# Mutating a minibinder against an arthropod lipocalin / cytosolic fatty-acid binding protein

The target was an arthropod lipocalin / cytosolic fatty-acid binding protein: MGNAATPTVEITLEGDTYAMKTITAFKTTEIKFKLGEEFEETTADGRVVKSTVTLDGNKMTHSQVGDKEKKEKDSVLLREFTDTEMLMECKVDDIVSKRVYKRQD

The starting binder was: GSSSESLRARITRIIAHAKWTAASRTVVYRKRPRGEGEEEEEEEEEEELEEIEANFDGLDDQEVLARLLRL

Every structure and every judgement of binding here was computed rather than measured.

## K19R, E63R and L69I

Together, K19R, E63R and L69I were expected to make little difference, so the starting design remained the incumbent. Binder R19 kept the salt bridge to target E10, and I69 added contact with target R47. Binder R63, however, turned a salt bridge with target K27 into a meeting of like charges, possibly cancelling any benefit.

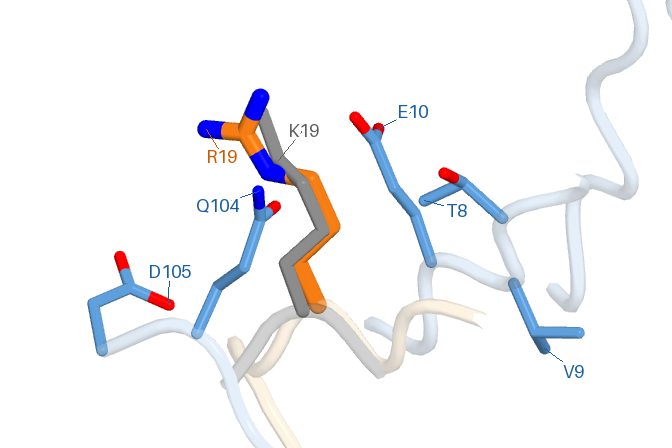
K19R, with the old side chain gray, the new orange, and target residues, including E10 and Q104, blue. Only one of the repeated predictions is pictured each time, with dashes for its possible hydrogen bonds; a bond that most other predictions lack is treated as absent in the text.

## K19R and V27R

Pairing K19R with V27R was expected to help, and both were kept. On the binder's first strand, R19 exchanged the salt bridge to target E10 for packing and a hydrogen bond with target Q104. On the second, R27 simply retained the backbone bond to target K98. Neither mutation could be credited alone.

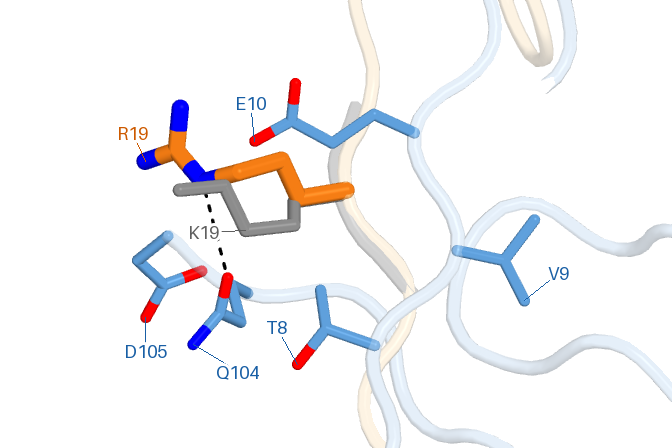
K19R beside target T8, E10 and Q104.

## T21R, A22H and L65V

The mutant carrying T21R, A22H and L65V was expected to hurt binding. On the first strand, binder R21 traded a hydrogen bond to target Q104 for packing, while the bulkier H22 reached target R99. In the binder's second helix, V65 kept target L77 but left S75 and V92 for C90.

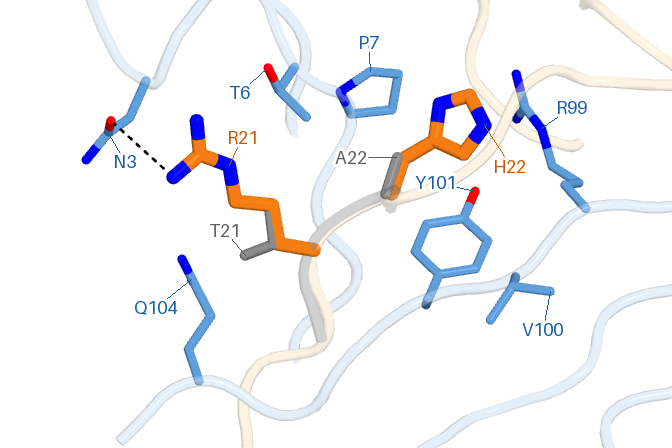
T21R and A22H near target P7, R99 and Q104.

## T21R and A22H

T21R and A22H were still expected to hurt without L65V. Binder R21 behaved as before, and H22 even gained a hydrogen bond to target R99. The contacts gave no clear cause, although histidine may have fitted less comfortably than alanine against target P7 and Y101.

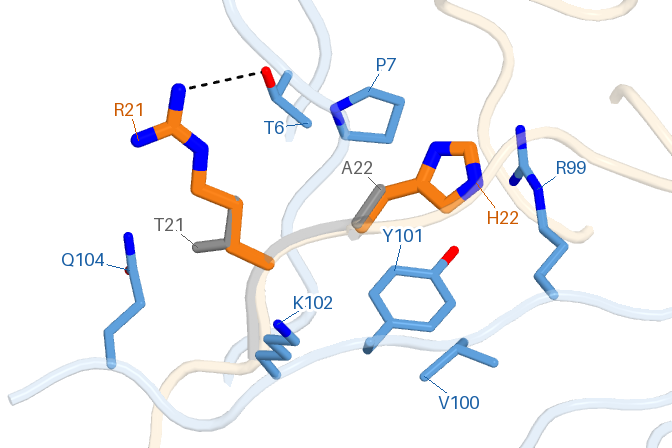
T21R and A22H with target P7, R99 and Y101.

## T21R, Q62D and L65V

Combining T21R, Q62D and L65V was expected to help, and this mutant became the incumbent. In the second helix, binder D62 gave up glutamine's hydrogen bond to target E41, instead lying against target T43 and A44 and bonding to the latter's backbone. Binder V64 and V65 met target C90. This cast suspicion on A22H in the earlier losses, although Q62D might have offset a cost of T21R.

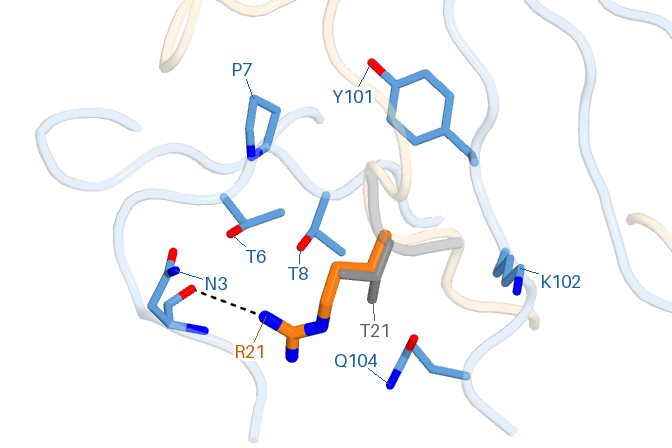
T21R beside target T6, K102 and Q104.

## A22H, D57N and L69R

A22H, D57N and L69R were jointly expected to hurt. Binder H22 again bonded to target R99, and loop position 57 remained without a lasting contact. In the second helix, binder R69 formed a salt bridge with target D45 but approached the positive R47, a mixed electrostatic bargain.

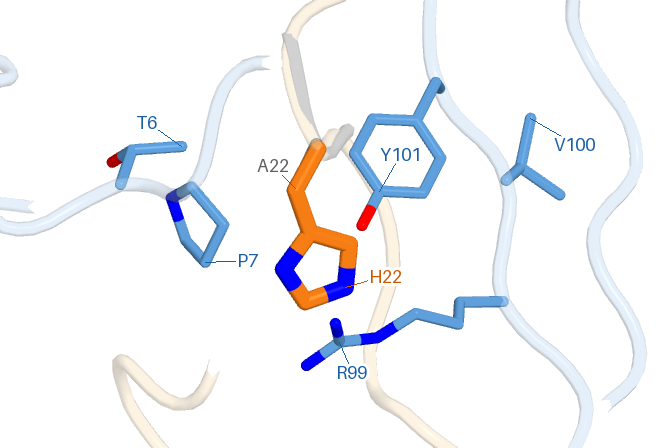
A22H near target P7, R99 and Y101.

## A22H and G58Y

With G58Y as its partner, A22H was again expected to hurt. Binder loop residue 58 only grazed the target, whether glycine or tyrosine. Binder H22 spread onto target T6 and R99 while its neighbour R21 lost target T6, suggesting that the ring crowded the paired strands.

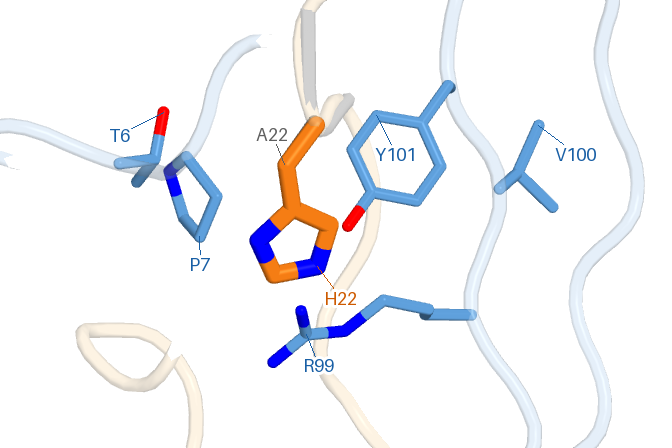
A22H with target T6, P7 and R99.

## A18N, G58Y and L69R

The combination of A18N, G58Y and L69R was expected to help and was carried forward. On the first strand, binder N18 added packing against target R103. Binder Y58 now reached target F26, a plausible aromatic pairing, and R69 bridged to target D45. G58Y and L69R had each lost alongside A22H, further implicating the histidine.

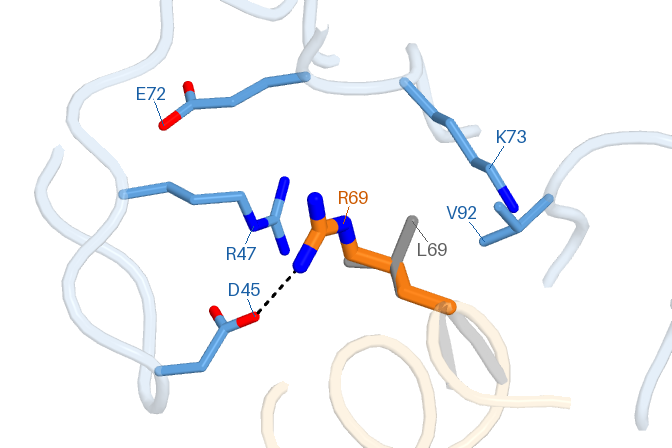
L69R near target D45, R47 and V92.

## I15M, S24Y and K31N

Introducing I15M, S24Y and K31N was expected to hurt. In the first helix, binder M15 exchanged target I11 for Y18, while binder N31 preserved lysine's contacts. In the loop between the binder's strands, Y24 reached target K102 but lost serine's hydrogen bonds to the target V100 backbone, a plausible cost.

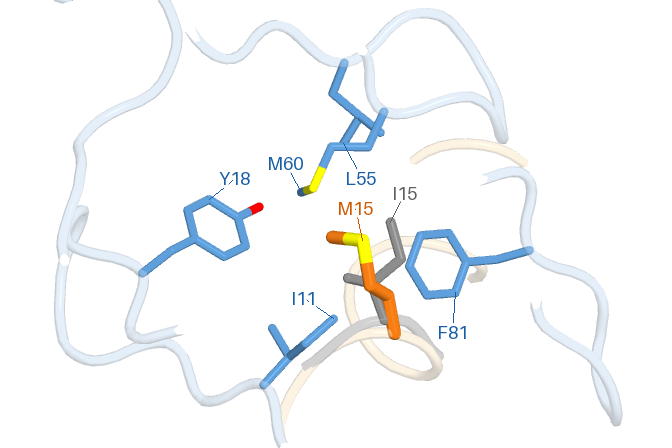
I15M among target I11, Y18, L55, M60 and F81.

## N18A and A22H

The reversion N18A, made with A22H, was expected to hurt. Binder A18 lost target R103, and H22 again touched target T6 as R21 withdrew from it. Every mutant containing A22H had thus fared worse, although it was never tested alone.

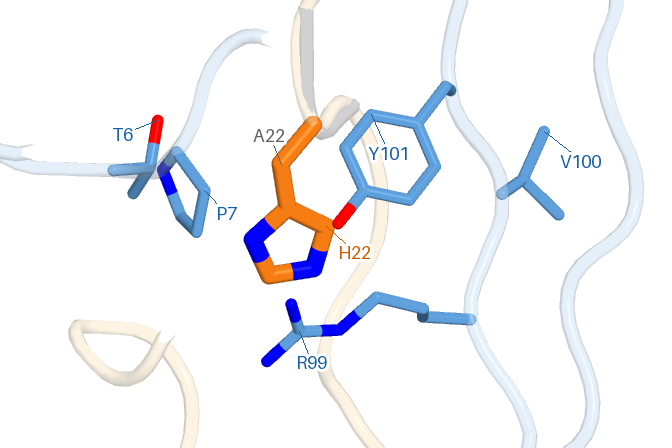
A22H beside target T6, P7 and Y101.

## I15R, D60S and L68K

I15R, D60S and L68K were expected to hurt severely. Binder R15 abandoned the hydrophobic patch of target I11, L55, M60 and F81, and S60 only brushed target T22 and T24. Binder K68 found hydrogen bonds but brought a charge against target V92 and I95. Both hydrophobic sites probably suited a charged residue poorly.

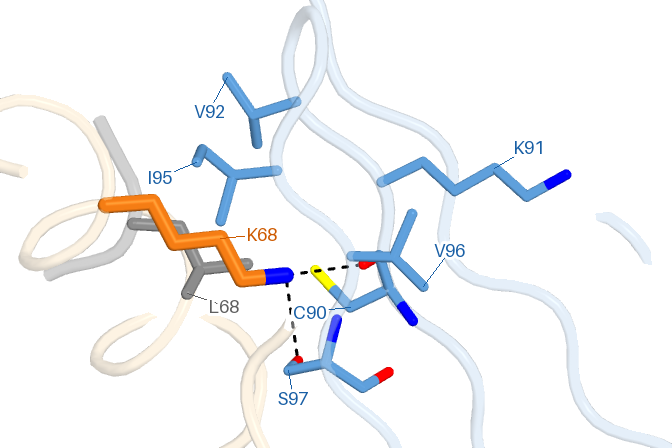
L68K among target C90, V92, I95 and S97.

## D60S and R67Q

No appreciable change was expected from D60S with R67Q, and the incumbent stood. Binder S60 kept target T22 but lost T24, while position 67 had no persistent partner before or after. This tolerance pointed to I15R, L68K or both as the source of the preceding loss.

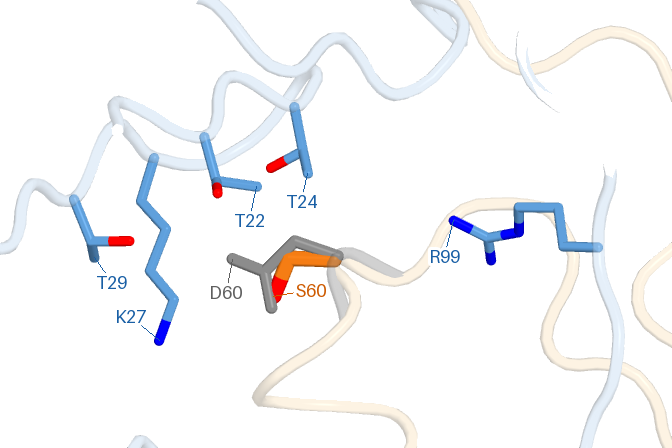
D60S near target T22 and T24.

## V65R and L68T

The second-helix mutations V65R and L68T were expected to hurt greatly. Binder R65 hydrogen-bonded to target H62 and S75 but placed a charge by L77, and the shorter binder T68 lost target C90 while bonding to S97. New polar bonds apparently could not replace hydrophobic packing.

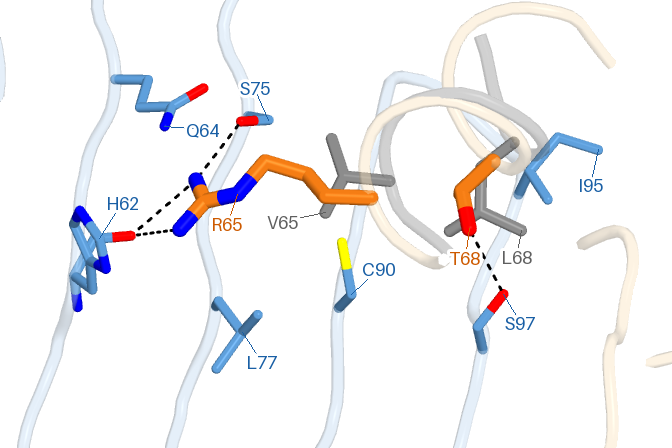
V65R and L68T with target H62, L77, C90 and S97.

## A23V, D57F and L71R

Three loop mutations, A23V, D57F and L71R, were expected to hurt substantially. Binder V23 added packing on target V100 and Y101, F57 reached target T6, and R71 stayed against target I95. Elsewhere, binder D61 lost its salt bridge to target R99, so the added bulk may have disturbed its surroundings.

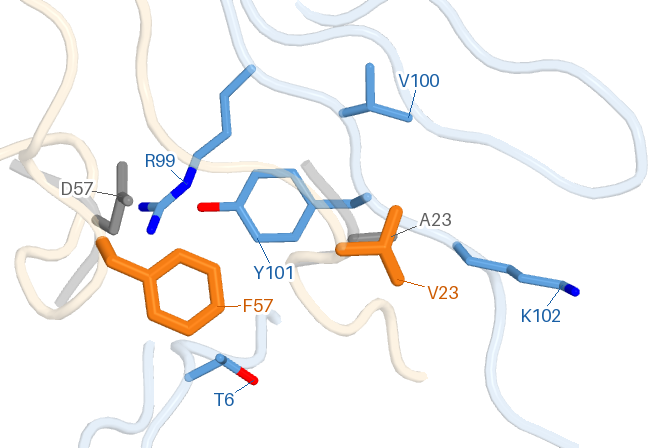
A23V and D57F near target T6, R99 and Y101.

## K31H, F56I and V64K

Taken together, K31H, F56I and V64K were expected to hurt badly. Binder H31 kept its backbone bond, but K64 replaced packing on target C90 with a positive charge near target R99. That arginine lost its bonds to binder positions 56, 59 and 61, consistent with repulsion, a rearranged loop or both.

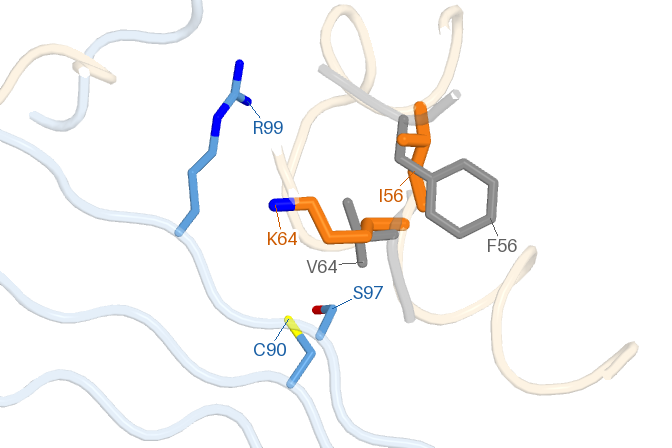
V64K and F56I beside target C90, S97 and R99.

## N18A, R21T and L59I

The reversions N18A and R21T, joined by L59I, were expected to hurt. Binder A18 and I59 preserved the existing contacts, and T21 added a hydrogen bond to target T8. Beyond a lost salt bridge between binder R30 and target D94, the contacts offered little explanation.

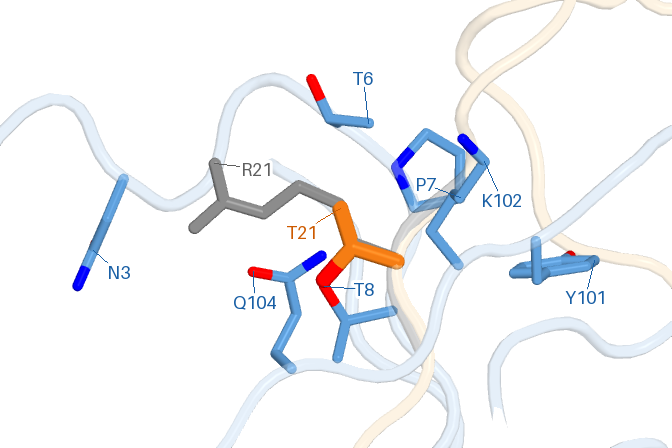
R21T with target T6, T8 and Q104.

## R21T, L59I and V65L

R21T, L59I and V65L were likewise expected to hurt. Binder T21 regained its hydrogen bond to target Q104, and L65 shifted from target C90 back to S75 and V92. Both this mutant and the previous one carried R21T and L59I, making either suspect, although binder I59 kept its backbone bond to target R99.

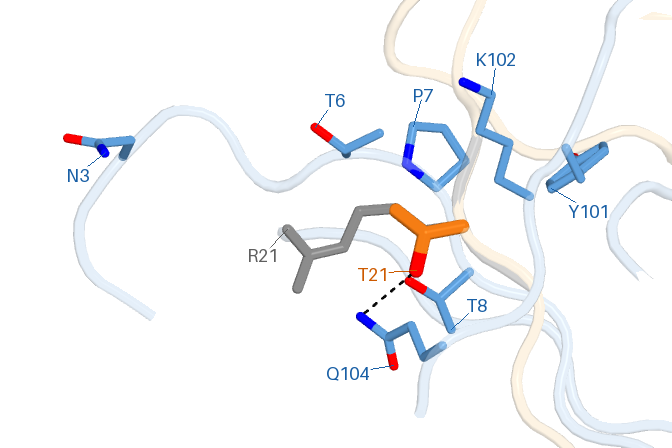
R21T near target T6, K102 and Q104.

## N18A, D61H and R69L

N18A, D61H and R69L were expected neither to help nor to hurt, and were not kept. Binder H61, in the second helix, lost salt bridges to target R79 and R99 but packed against L77 and M88. Binder L69 shed both the attraction to target D45 and the like charge beside R47. These bridges were apparently dispensable, or their loss was compensated.

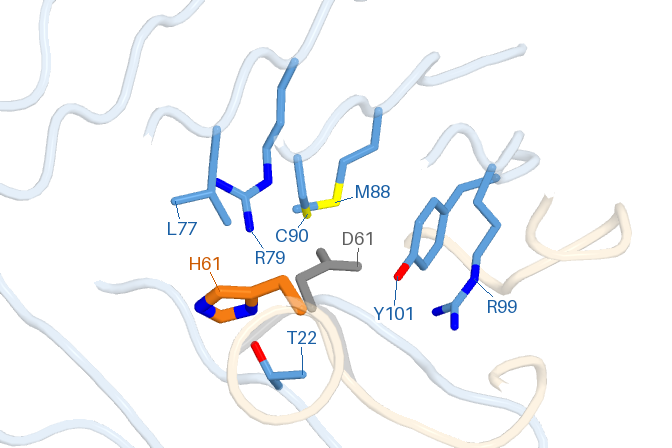
D61H among target L77, R79, M88 and R99.

## S24Y, L59W and A66W

The aromatic mutations S24Y, L59W and A66W were expected to hurt considerably. Binder W59 gained target F26 and W66 remained on target D45, but Y24 lost all stable contact. Both mutants with S24Y forfeited the hydrogen bonds to target V100, suggesting that serine suited this loop better.

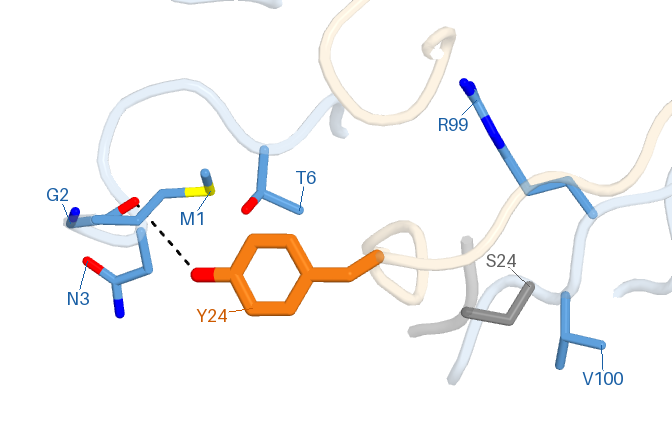
S24Y near target R99 and V100.

## The final design and the target's preferences

The best design came from the A18N, G58Y and L69R mutant, which also carried K19R, T21R, V27R, Q62D and L65V. Relative to the start, these mutations were expected to help greatly, and the interface was predicted with confidence.

Its sequence was: GSSSESLRARITRIIAHNRWRAASRTRVYRKRPRGEGEEEEEEEEEEELEEIEANFDYLDDDEVVARLRRL

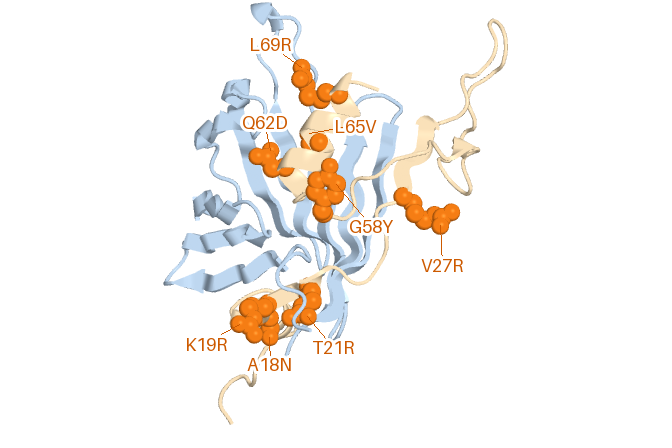
The final complex, with the target pale blue, the binder pale orange and the mutated side chains as orange spheres.

The predictions favored a binder whose two strands paired with the target's backbone, with W20 lying against target V9, F81, M86 and Y101. They also favored hydrophobic side chains at binder I15, facing target L55, M60 and F81, and at binder V64, V65 and L68, around target C90. Every mutant that put a positive charge at one of these four aliphatic positions fared far worse.

Small residues were preferred at binder positions 22 to 24, where histidine, valine and tyrosine, respectively, appeared only in losing mutants. Binder N18, R19, R21, R27, Y58, D62 and R69 belonged to favorable combinations, without individual proof. Overall, the predictions favored preserving backbone pairing and hydrophobic packing over adding polar bonds, and avoiding extra bulk at positions 22 to 24 or positive charge beside target R99.